User: What surface of acetolactate synthase from Marivivens does this nanobody cover?

Target: MPSGLSVTLHEVIAEEGLTRFRFIAPAIADLDYADVSADIATLCETVAIPSLDEGVEQVVISLSAEIVPFGETAPEITQFFDPFVIEDGRCMWEPF

Starting nanobody: DVQLVESGGGLVQPGGSLRLSCAASGDGVIFLIAGWYRQAPGKQRELVATILRNGSTTYADSVKGRFTISRDNAKNTVYLQMNSLRPEDTAVYYCNADIRTAGGPNDEYWGQGTLVTVSS

A model of the two together, with the target as the first chain:
Amino acid sequence: MPSGLSVTLHEVIAEEGLTRFRFIAPAIADLDYADVSADIATLCETVAIPSLDEGVEQVVISLSAEIVPFGETAPEITQFFDPFVIEDGRCMWEPF
Amino acid sequence: DVQLVESGGGLVQPGGSLRLSCAASGDGVIFLIAGWYRQAPGKQRELVATILRNGSTTYADSVKGRFTISRDNAKNTVYLQMNSLRPEDTAVYYCNADIRTAGGPNDEYWGQGTLVTVSS
Repeated sequence: MPSGLSVTLHEVIAEEGLTRFRFIAPAIADLDYADVSADIATLCETVAIPSLDEGVEQVVISLSAEIVPFGETAPEITQFFDPFVIEDGRCMWEPF
Repeated sequence: DVQLVESGGGLVQPGGSLRLSCAASGDGVIFLIAGWYRQAPGKQRELVATILRNGSTTYADSVKGRFTISRDNAKNTVYLQMNSLRPEDTAVYYCNADIRTAGGPNDEYWGQGTLVTVSS
């Protein structure tokens, strides 16, 4: 990873038009978003893009310091997320 | 610090309409992606609709043409307008949002759920 971060893909949730790639990276507990934003973009291009089903328009890449089951709120666990729009086989970071 | 508060659920007859609201508390809240999920008794939670910060939306096939997701950034609120309701839409509806706060980490939040019952 660009930051040297070690990540493990924990879960892929494929929904209509949206796929979430959920990674575990314990070291982010002590990091800020700016430390890992390039890693998140890299994961979208290198892991999500090759794995996408046809017709997926949106991807969310998440990093979590610990496993958080989907459907639960855990504000005490460090997490970073970025959504991407898929255009021409590329991850386009959501504007704004 | 951030909480999602759902409202608007209730009992409605088939063919009726309801509007669900999901308001985020907190200063400097930016929705990165928000959506509505639902869970009927004995079934897995399923995606209903999503909306990105740029306004892009997706819908489950079962609700296309009947449900509309929208948001009001000034109020930090996401809405689900549900029209032409059917008994199979009966479920607990959960708001989900990936939220960035100014200077802080992003986090994923879920509301506690609001019950929608469609029954004659």

Model: It covers target strands bearing nonpolar L18, V60, F81 and P83 alongside polar E15, R20, R22 and Q58. It also reaches the target's F70–T73 loop and E94–F96 tail. Every structure and every gain, loss or tie here is computed, not measured. Numbering runs sequentially along each chain, without an antibody scheme.

User: True or false: S56→A + Y59→L would cost the binder some binding.

Model: False; predicted binding is retained. In CDR2, position 56 only grazes target Q58 and position 59 only grazes target E16, before and after. Binder T58 picks up target G17, but the starting design remains the current lead.

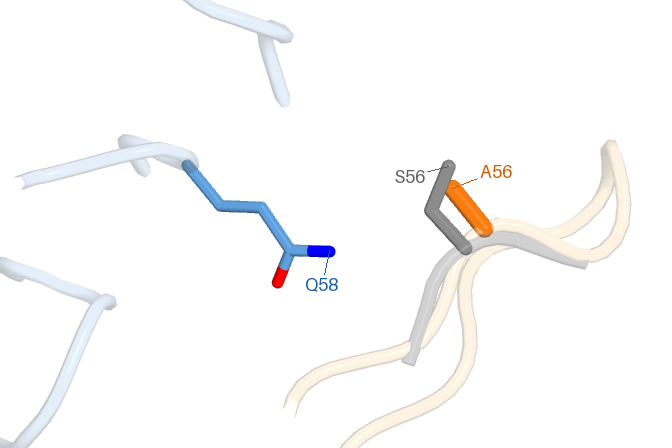
S56→A near target Q58, with the old side chain gray, the new one orange and target residues blue. Only one of the repeated predictions is pictured each time, with dashes for its possible hydrogen bonds; the description keeps to bonds found in a majority of the models.

User: How would you describe the impact of T58→Q?

Model: Negligible, most likely. This CDR2 threonine rests against target Q58. The longer glutamine cannot be placed reliably, so no structural explanation follows, and it is not kept.

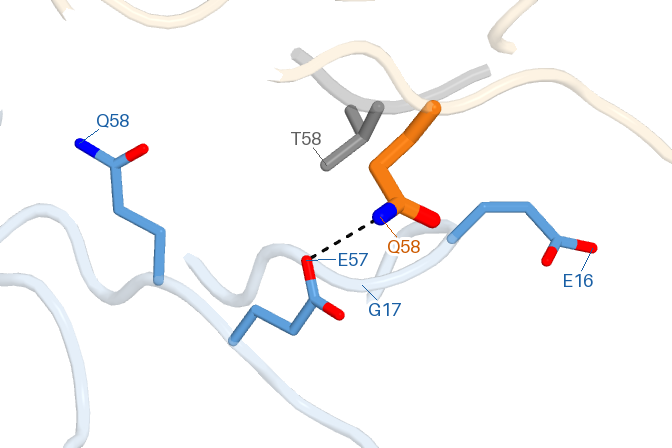
T58→Q with target E16, G17, E57 and Q58.

User: Does N54→R + S56→H make this a weaker binder?

Model: No, a stronger one by prediction, and it becomes the current lead. Position 54 shifts from target E94 to P95 and F96. Where serine hardly reached, H56 lies against target E57, Q58 and V85 and hydrogen bonds with Q58. Binder L52 and T58 also gain target E94 and E57, respectively. Histidine's polar ring plausibly fills unused space, though the mutations share the credit.

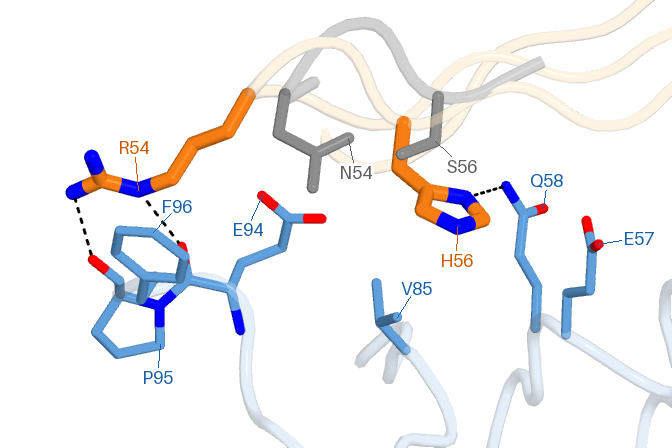
N54→R + S56→H with target E57, Q58, V85 and E94–F96.

User: Does R53→Y raise, lower or preserve binding?

Model: It preserves it, in the model. The CDR2 arginine only brushes target E94, while tyrosine meets target F96. That aromatic contact brings no clear benefit, so R53 stays.

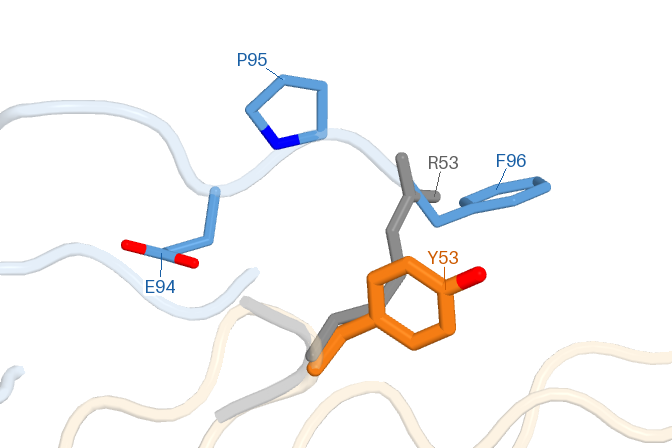
R53→Y beside target E94, P95 and F96.

User: Does R54→I make it bind better?

Model: No, predicted binding stays about the same. Isoleucine trades target P95 and F96 for E94, and binder R53 gains a backbone hydrogen bond with E94. R54 stays, but its charge appears dispensable.

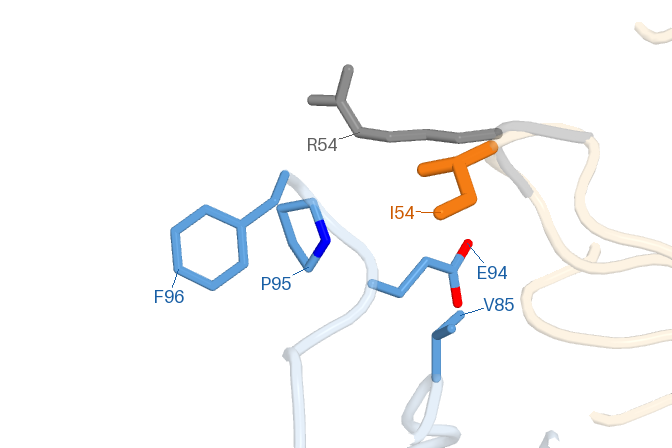
R54→I with target V85, E94, P95 and F96.

User: True or false: T57→S would cost some binding.

Model: False; binding is expected to hold. Both residues merely skim target E57 and Q58, so the lost methyl probably does little. Binder N106 gains a backbone hydrogen bond to target Q79, but the current lead stands.

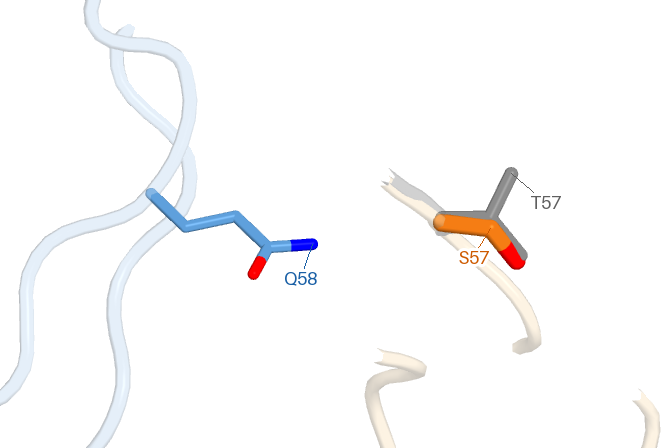
T57→S near target Q58.

User: What impact does T50→S have?

Model: A negligible one, most likely. Serine keeps the hydroxyl and this CDR2 position's hydrogen bond to target Q58, which may explain the tie. Binder T58 swaps packing against target E57 for a hydrogen bond. T50 stays.

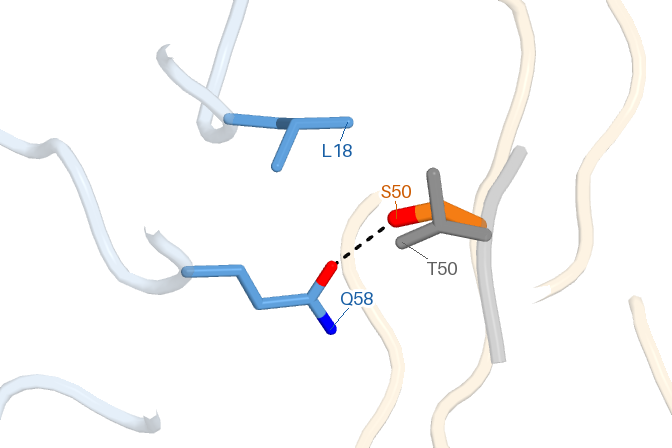
T50→S with target L18 and Q58.

User: Does T58→V weaken binding?

Model: No, it is predicted to strengthen it, and V58 joins the current lead. Valine keeps threonine's contacts with target E57 and Q58 and adds G17. A methyl replaces the hydroxyl at nearly the same size, suggesting that this spot favors compact, nonpolar packing.

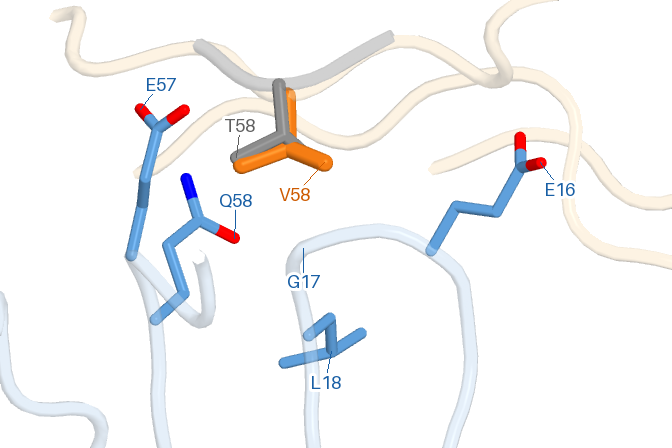
T58→V among target E16, G17, L18, E57 and Q58.

User: Does E108→D raise, lower or preserve binding?

Model: It preserves computed binding. This CDR3 glutamate forms salt bridges with target R20 and R22 and touches F70 and F81. The shorter aspartate keeps only F81, and binder Y37 loses its hydrogen bond to target R20. The contacts do not explain the tie. E108 stays.

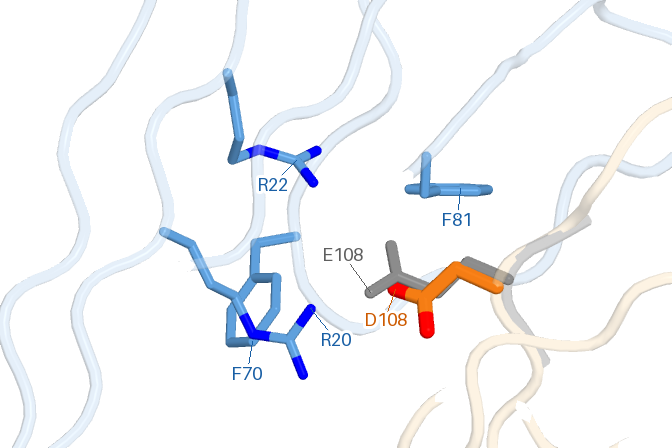
E108→D with target R20, R22, F70 and F81.

User: Does D98→I + N106→Q make it bind better?

Model: Yes, predicted binding goes up, and both CDR3 mutations enter the current lead. I98 gives up aspartate's salt bridge to target R20 but still lies against F81. Q106 retains the packing and backbone hydrogen bond at target F81, while dropping contacts with Q79 and F80. Binder R54 gains a backbone hydrogen bond with target E94. Isoleucine may suit the aromatic ring better than a charge does, but neither mutation is tested alone.

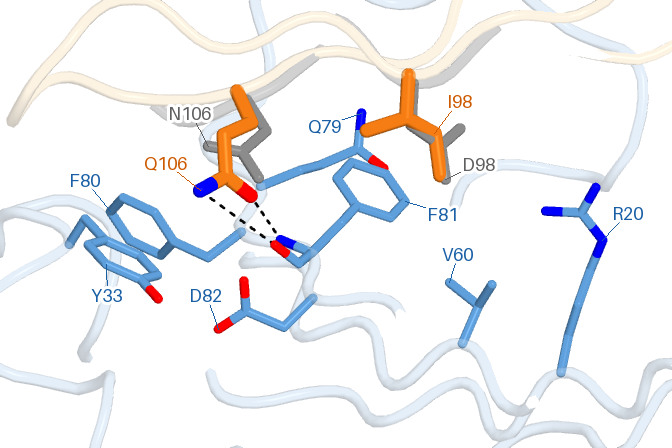
D98→I + N106→Q with target R20, V60 and Q79–D82.

User: True or false: L32→I would cost some binding.

Model: False; modelled binding is retained. Either isomer in CDR1 covers target P83, as their similar size would suggest. Binder R54 loses its backbone hydrogen bond with target E94, and L32 stays.

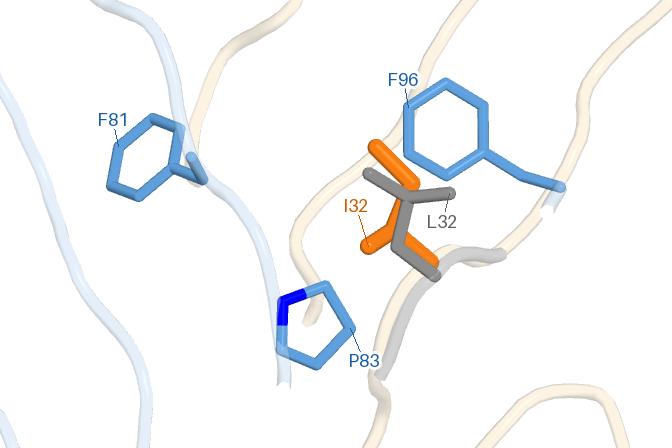
L32→I with target F81, P83 and F96.

User: How would you describe the impact of D107→A?

Model: Positive, most likely, so A107 enters the current lead. Both CDR3 residues sit against target P75, and binder Y109 now reaches that proline too. Removing a charge beside a nonpolar ring may let the loop settle more comfortably.

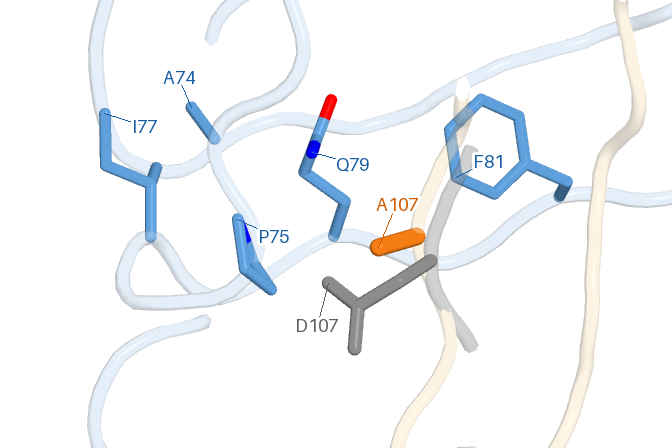
D107→A with target A74, P75, I77, Q79 and F81.

User: Does Q106→V make this a weaker binder?

Model: Yes, weaker by prediction. In the current lead, glutamine touches target F80 and hydrogen bonds to the F81 backbone. Valine only packs against F81, and binder I33 loses target V60. Asparagine and glutamine both make that bond, so the amide probably matters. Q106 stays.

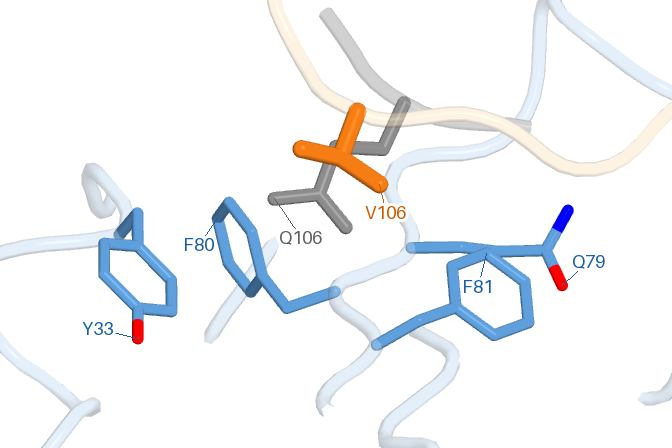
Q106→V with target Y33, Q79, F80 and F81.

User: Does A107→L + Y109→F raise, lower or preserve binding?

Model: It lowers predicted binding sharply, so neither is kept. L107 still touches target P75, but F109 keeps only T73, where tyrosine reaches both. Binder Q106 gains target Y33. Leucine may crowd the loop, or the tyrosine hydroxyl may matter; this variant cannot separate the two.

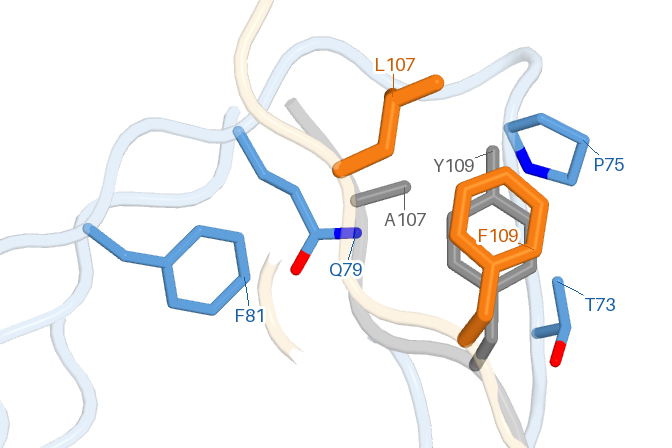
A107→L + Y109→F with target T73, P75, Q79 and F81.

User: On the current lead, does L32→I improve binding?

Model: No, predicted binding again stays about the same. Leucine now only grazes target F81 and P83, while isoleucine contacts P83 and F96. Binder I30 also gains target F96, but binder R54 and V58 lose target E94 and E57, respectively. These changes may cancel, and L32 stays.

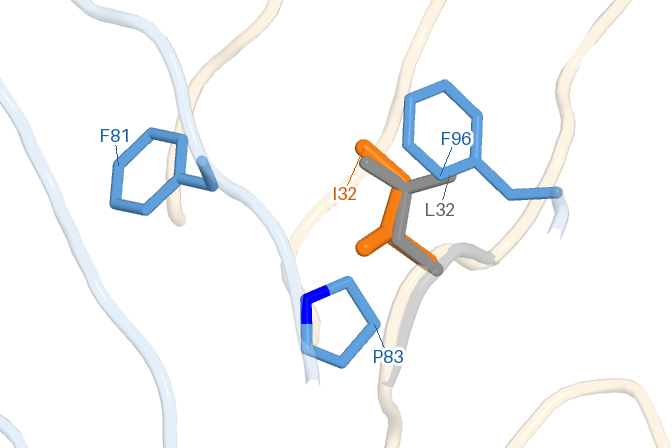
L32→I beside target F81, P83 and F96.

User: True or false: L52→W would cost some binding.

Model: True, and the predicted loss is large. This CDR2 leucine spans target Q58, P83 and E94, whereas tryptophan keeps only Q58. Binder T50 loses its hydrogen bond to target Q58, and binder I33 and L47 lose target V60 and L18. New contacts elsewhere, including binder R45 with the target G71 backbone, do not compensate. The bulky ring probably displaces its neighbors, so L52 stays.

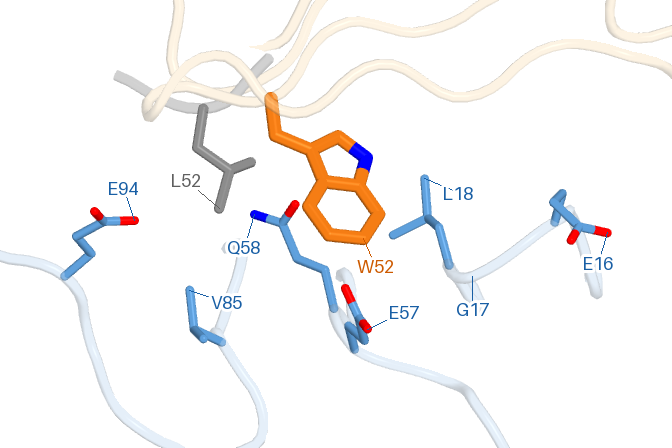
L52→W with target L18, E57, Q58, V85 and E94.

User: What is the impact of V58→K?

Model: Negative, most likely. Lysine keeps target G17 but loses E57 and Q58, although binder I33 gains target L18. It forms no salt bridge with the nearby glutamates, and its long, charged chain seems a poorer fit than valine, which stays.

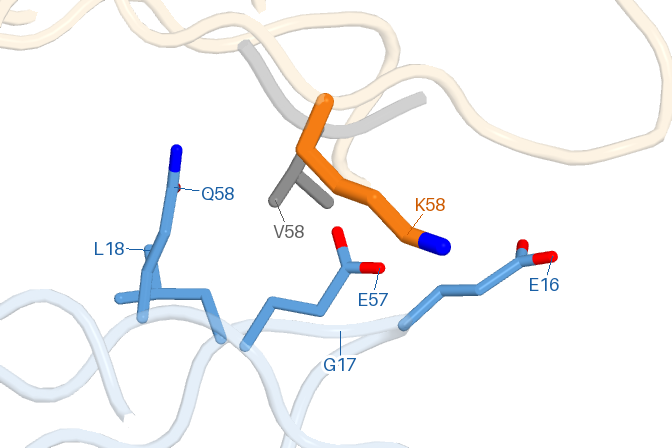
V58→K among target E16, G17, L18, E57 and Q58.

User: Which design is best overall, and what does this target want?

Model: The best carries N54→R + S56→H + T58→V + D98→I + N106→Q + D107→A. Its predicted binding is far better than the starting design's, and its interface is modelled with confidence.

Final nanobody: DVQLVESGGGLVQPGGSLRLSCAASGDGVIFLIAGWYRQAPGKQRELVATILRRGHTVYADSVKGRFTISRDNAKNTVYLQMNSLRPEDTAVYYCNAIIRTAGGPQAEYWGQGTLVTVSS

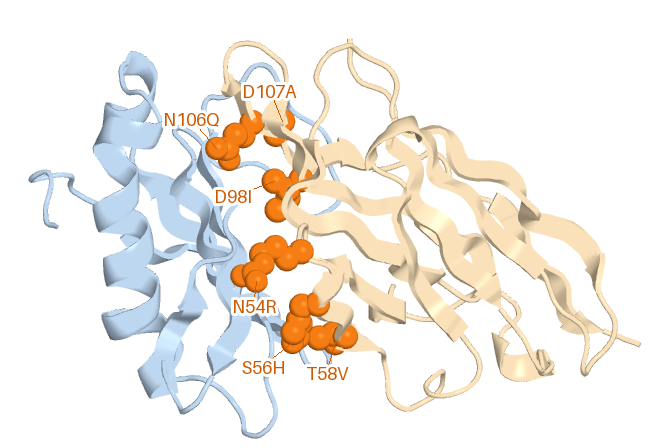
The whole final complex, with the target pale blue, the binder pale orange and mutated side chains as orange spheres.

In CDR2, the predictions favor close packing around target Q58: leucine rather than tryptophan at binder position 52, and compact valine at 58. Both residues tried at 50 offer Q58 a hydroxyl. H56 adds packing and hydrogen bonds, though its benefit appears only together with R54.

In CDR3, they favor an amide at 106 for the target F81 backbone, I98 against that ring in combination with Q106, and small, uncharged A107 with Y109 at target P75. Binder E108 pairs with target R20 and R22, though aspartate does about as well. Framework Y37, L47 and W110 cover target E15, L18 and the F70–T73 loop, but are never varied.

Binder positions 32, 53, 54 and 57 tolerate the single substitutions tried. The predictions disfavor bulk at 52, lysine at 58, valine at 106, and L107 combined with F109.